User: What is the target, and where does the binder sit?

The target sequence is: MNGENVGYEPLGGEKRRRLSDKENRQALRDVCMVFQQFNLWPHMTVLDNVATPLRRVKKVSREAAYSEAKTQLARVGLADKADSWPAMLSGGQQQRVAIARALTMKPAIMLFDEPTSALDPELVGEVLKVIRNLADDGMTMMIVTHEMGFAAKVSDRVLFLADGCIEEQGAPAQLFHQPKSPRLQYFLSSWSERQSGARLPERALKESA

The starting minibinder is: MSRIEFRLVVPKPDSEDSDERRRAIAEALREFLLYALRKRPGVRVVDVDVEPFDDPDAPDAWPFSISIEVEDDDR

Advisor: The target is an amino acid ABC transporter from Pseudomonadota, possibly just one domain. The site combines largely hydrophobic strands with neighboring helices and loops that carry charged residues. All structures and binding outcomes here are computed, not measured.

User: What happens with glutamine in place of the binder's Glu5 and asparagine in place of Phe32?

Advisor: A large predicted loss, and the mutant cannot be placed reliably. Glu5 has no steady contact, but Phe32 nestles among target residues including Met33, Leu111, Phe112 and Met142. A small polar amide probably cannot fill that hydrophobic space.

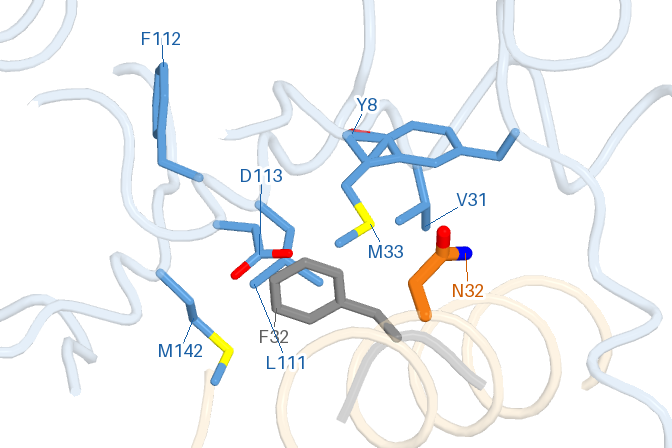
Asparagine (orange) in place of Phe32 (gray), with target residues including Met33, Leu111 and Met142 (blue). Throughout, dashed lines are the polar contacts of just the one model drawn; the text follows the consensus of the predictions, so the two can differ.

User: Alanine in place of Val10 and tryptophan in place of Tyr35?

Advisor: This is expected to hurt, and the binding position becomes uncertain. Val10 ordinarily meets the target's Ala108 and Ile109, and Tyr35 its Leu11 and Phe35. Either lost packing or added bulk could be responsible.

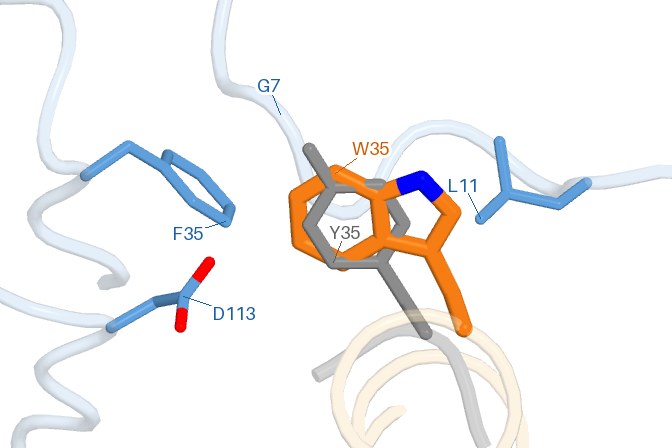
Tryptophan in place of Tyr35, overlaid on the earlier pose near target Leu11 and Phe35.

User: Phenylalanine in place of both Ala28 and Val43?

Advisor: The mutant comes out behind in the prediction. Phe28 keeps target Val31 and adds Ala27, while Phe43 newly reaches target Leu161, Gly164 and Arg203. These added contacts do not explain the loss.

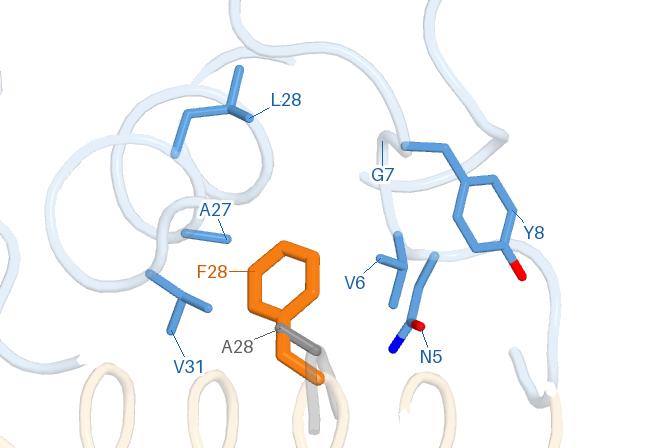
Phenylalanine in place of Ala28, near target Ala27 and Val31.

User: Tyrosine in place of Glu31 and glutamine in place of Leu37?

Advisor: Predicted binding falls sharply, with no dependable placement. Originally Glu31 grazes target Leu11 and Glu14, and Leu37 grazes target Val144. Such light contacts explain little, though Leu37 may support the binder's own fold.

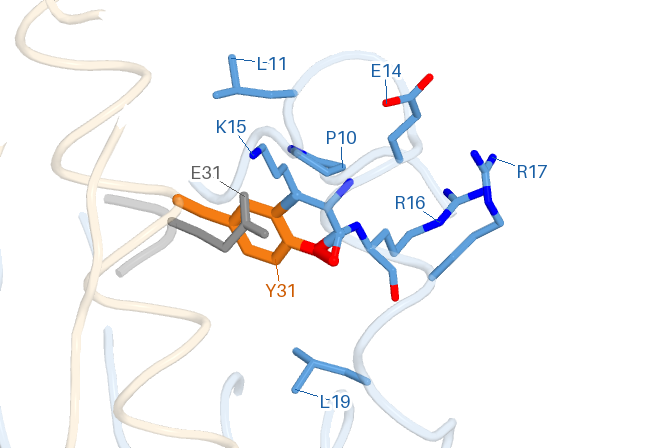
Tyrosine in place of Glu31, near target Leu11 and Glu14.

User: Histidine in place of both Arg23 and Leu37, tyrosine in place of Arg40, and asparagine in place of Glu71?

Advisor: Together they are expected to hurt badly, leaving the complex unsettled. Arg23's possible repulsion from target Arg17 goes, but so do Arg40's salt bridges to target Asp113 and Glu114. Leu37 and Glu71 start with only faint contacts, and no single edit can be blamed.

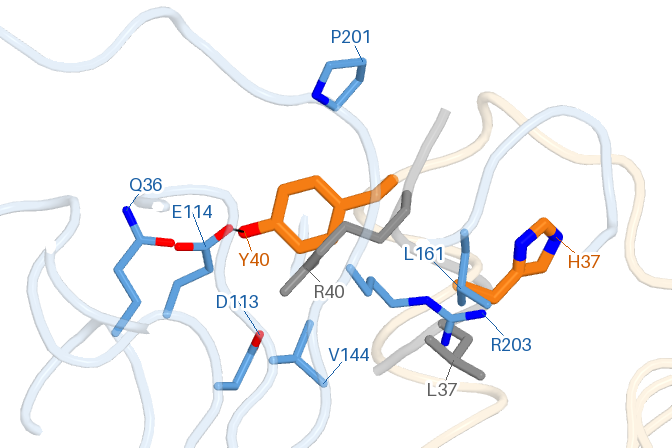
Tyrosine in place of Arg40 and histidine in place of Leu37, near target Asp113, Glu114 and Val144.

User: Tryptophan in place of Tyr35, now with isoleucine in place of Ala36?

Advisor: This is a predicted loss. Ile36 keeps target Val144 and adds Asp113, but Trp35 retains only target Phe35. The binder's Phe32 loses target Asp113, and its Glu27 loses target Leu19, suggesting that extra bulk disturbs the helix's fit.

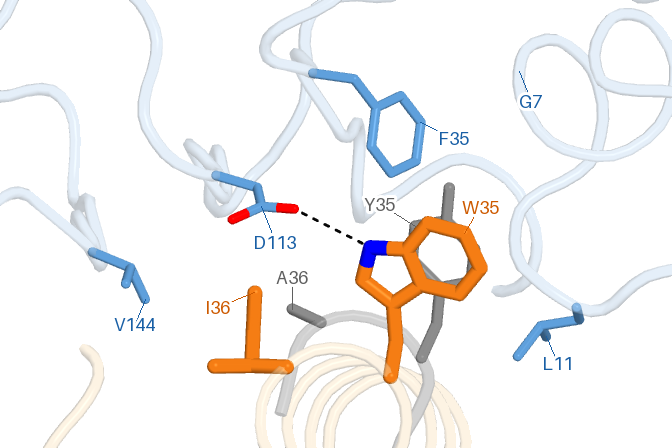
Tryptophan in place of Tyr35 and isoleucine in place of Ala36, near target Phe35, Asp113 and Val144.

User: Arginine in place of both Glu27 and Leu37, lysine in place of Glu31, and asparagine in place of Asp73?

Advisor: It comes out behind in the prediction, without a trustworthy arrangement, so the start remains the current lead. Glu27 normally rests on target Leu19, while the others hardly reach the target. Added positive charge or the missing leucine might matter.

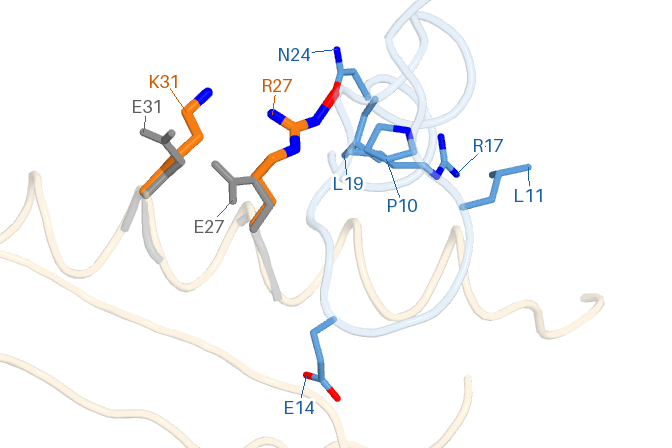
Arginine in place of Glu27 and lysine in place of Glu31, near target Glu14, Arg17 and Leu19.

User: Tyrosine in place of Arg40 and serine in place of Glu71?

Advisor: A predicted gain, and both edits enter the current lead. Tyr40 trades the salt bridges for a hydrogen bond to target Glu114, still packing against it, while position 71 keeps brushing target Gly164. The binder shifts, gaining a backbone hydrogen bond between its Gly42 and target Asp163, as Tyr35 leaves target Leu11. The new seating may outweigh the lost charge pairs.

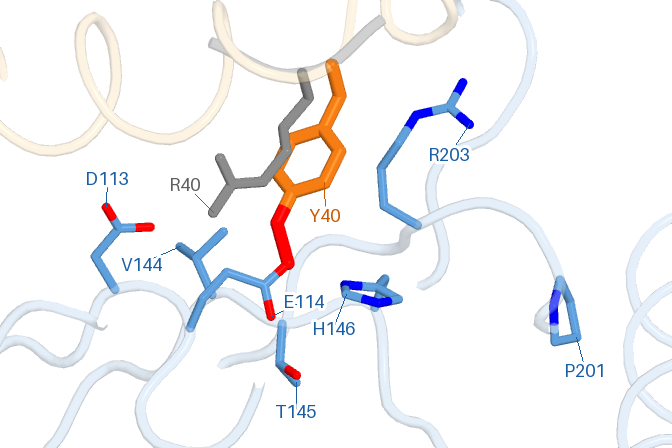
Tyrosine in place of Arg40, near target Asp113, Glu114 and Val144.

User: Tyrosine in place of Phe6 and glutamate in place of Leu37?

Advisor: The prediction puts this far behind the current lead, with no clear binding position. Phe6 lies against target Met142 and Leu159, where a hydroxyl may be costly to bury. Replacing Leu37 could also contribute.

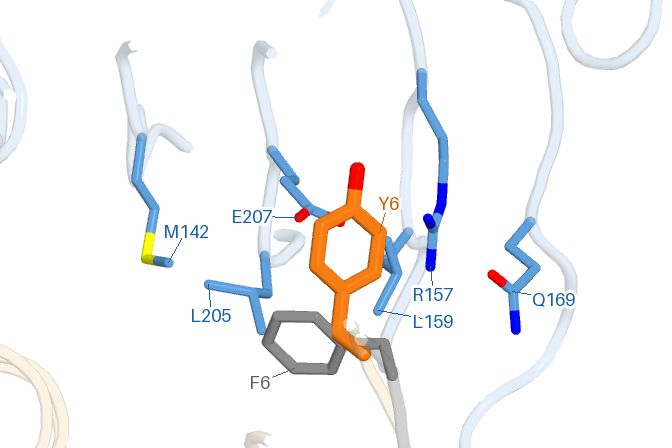
Tyrosine in place of Phe6, overlaid on the earlier pose near target Met142 and Leu159.

User: Arginine in place of Pro13 and glycine in place of Ala24?

Advisor: These are expected to help, and both carry forward. Where Pro13 meets target Asp30, Arg13 lies along target Pro107 and Ala108, hydrogen bonding to the Pro107 backbone. Arginine's reach plausibly suits that loop. Position 24 stays marginal, and the shifted binder gains a backbone hydrogen bond between its Arg7 and target Arg157.

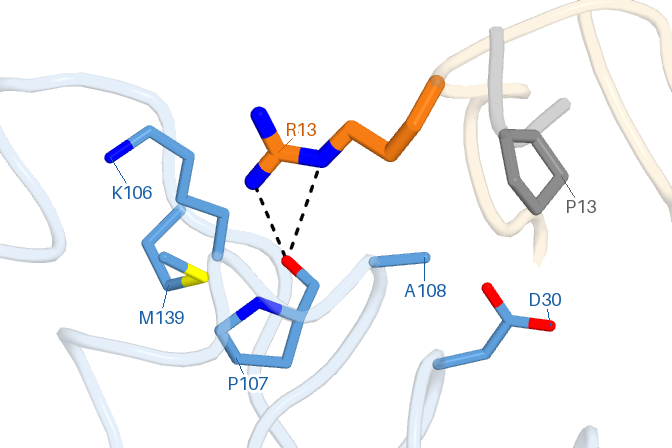
Arginine in place of Pro13, near target Asp30, Pro107 and Ala108.

User: Arginine in place of Val9, glutamate in place of Ser15, phenylalanine in place of Val43, and alanine in place of Pro63?

Advisor: This mutant comes out ahead in the prediction and becomes the current lead. Val43's backbone hydrogen bond to target Gly164 gives way to Phe43 packing against target Leu161 and Gly164. The other edited positions make little or no contact. As the binder moves, Arg13 bonds to the backbone of target Lys106, and Leu8 leaves target Ile109. The ring may help, though it also appears in the losing mutant with Phe28.

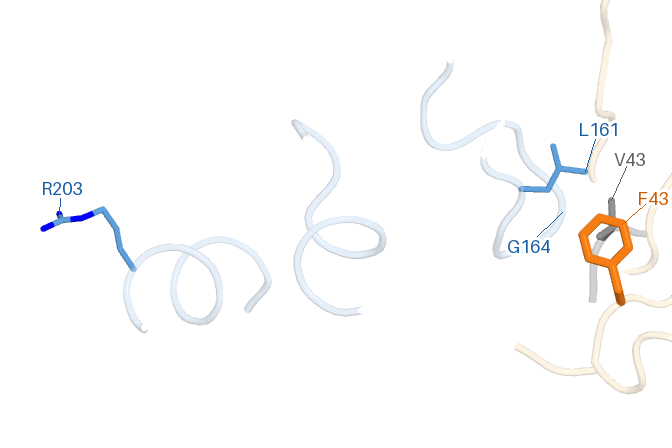
Phenylalanine in place of Val43, near target Leu161, Gly164 and Arg203.

User: Tyrosine in place of Ser18 and valine in place of Ala28?

Advisor: Predicted binding is about level, so neither is kept. Position 18 makes no steady contact either way. Val28 adds target Met33 to Val31, and Leu8 regains target Ile109, without evident benefit.

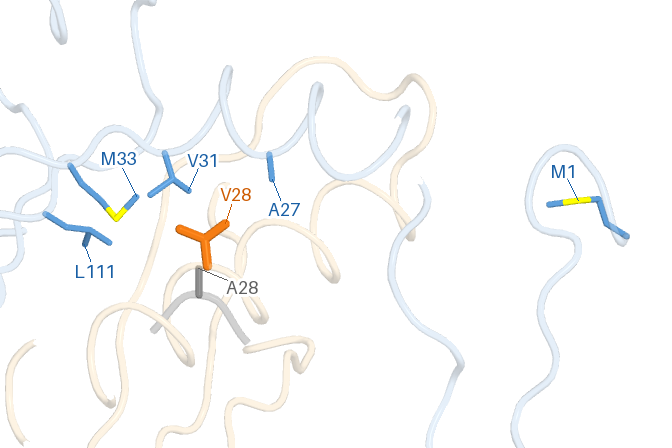
Valine in place of Ala28, near target Val31 and Met33.

User: Glycine in place of Phe6, leucine in place of Arg13, methionine in place of Glu31, and alanine in place of Arg75?

Advisor: That brings a large predicted loss. Gly6 gives up target Met142 and Leu159, and Leu13 keeps target Ala108 but loses the hydrogen bond. Met31 picks up target Asn5, while position 75 stays uninvolved. Removing the ring and the hydrogen bond probably outweighs the new contact.

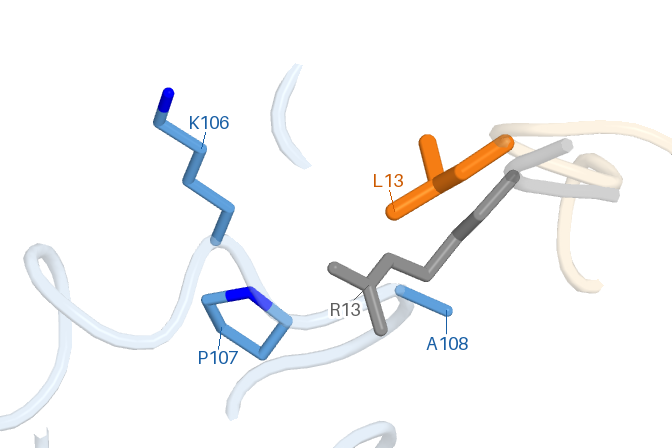
Leucine in place of Arg13, with the old binder overlaid on the new pose near target Lys106, Pro107 and Ala108.

User: Histidine in place of Glu20 and tryptophan in place of Tyr35?

Advisor: The pair is expected to hurt greatly. His20 stays against target Glu23 without the like charge, and Trp35 keeps target Phe35 while hydrogen bonding to target Asp113. The binder shifts, but these seemingly favorable contacts leave the loss unexplained.

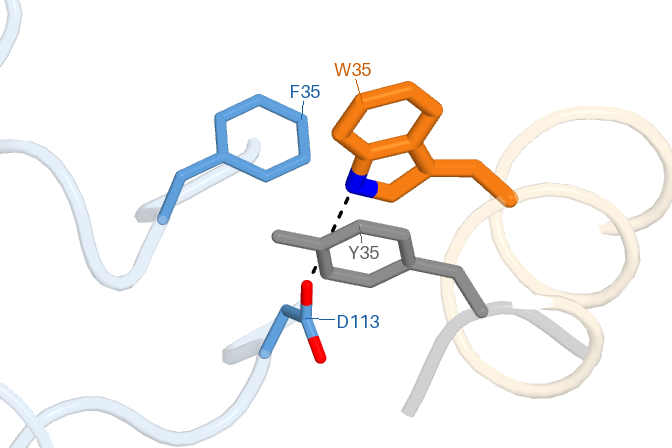
Tryptophan in place of Tyr35, near target Phe35 and Asp113.

User: Glutamine in place of Ile4, threonine in place of Glu20, leucine in place of Arg21, and serine in place of Val70?

Advisor: It falls far behind in the prediction, and no reliable complex emerges. In the current lead, Ile4 covers target Leu161 and Gly164 through Ile166, Val70 meets target Gly164, and Arg21 forms a salt bridge with target Asp30. Disrupting these likely costs more than removing Glu20's charge beside target Glu23 saves.

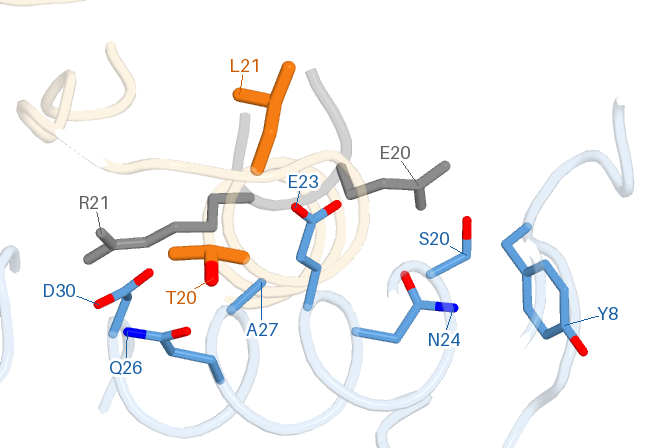
Leucine in place of Arg21 and threonine in place of Glu20, overlaid on the earlier pose near target Glu23, Gln26 and Asp30.

User: Methionine in place of Ser2, tyrosine in place of Glu20, tryptophan in place of Glu31, and asparagine in place of Lys39?

Advisor: The prediction is essentially unchanged, and the current lead stays. Tyr20 adds target Gln26, and Trp31 reaches target Met33 and Phe35. However, Met2 loosens from target Gly164, and both Lys39's salt bridge to target Asp113 and Arg13's hydrogen bond disappear. Gains and losses may cancel.

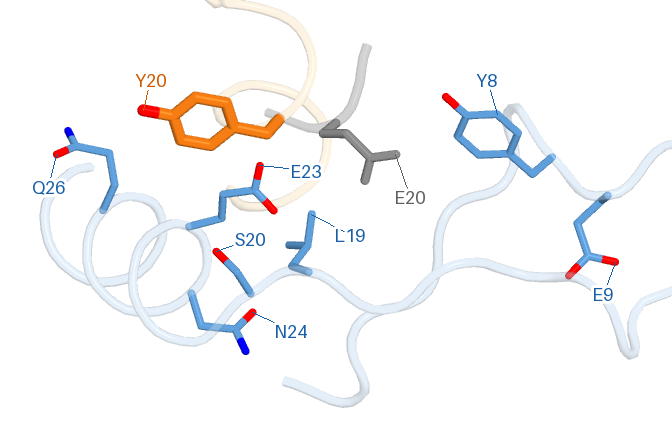
Tyrosine in place of Glu20, near target Glu23 and Gln26.

User: Which design is best overall?

Advisor: The current lead, far ahead of the start in predicted binding and with a confidently modelled interface: MSRIEFRLRVPKRDEEDSDERRRGIAEALREFLLYALRKYPGFRVVDVDVEPFDDPDAPDAWAFSISIEVSDDDR

Its new residues are Arg9, Arg13, Glu15, Gly24, Tyr40, Phe43, Ala63 and Ser71.

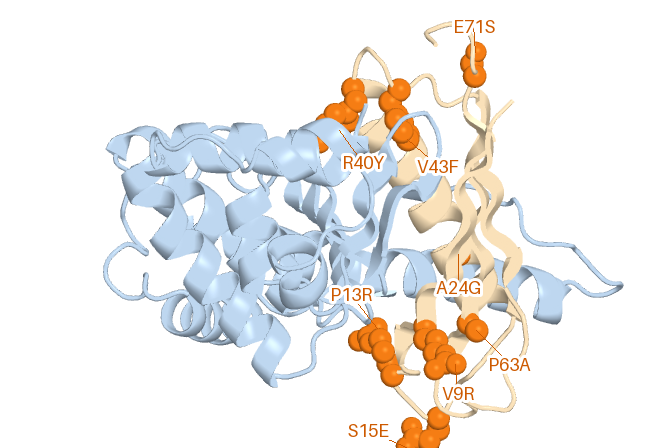
The final complex, with the target pale blue, the binder pale orange and changed side chains as orange spheres.

User: What does this target want from a binder?

Advisor: The predictions favor hydrophobic coverage of the target's strands, centered on the binder's Phe32, Phe6 and Ile4 and supported by Val10, Ile25, Leu29 and Leu33. Around that core, they favor Tyr40 hydrogen bonding to target Glu114, Arg13 reaching the backbone of target Lys106, Phe43 against target Leu161, and Arg21 paired with target Asp30. Small side chains appear to suit binder positions 28 and 36.

They disfavor shrinking the core residues or making them polar, tryptophan at binder position 35, and polar or charged replacements for Leu37. Because every mutant combines edits, each of these preferences remains an inference.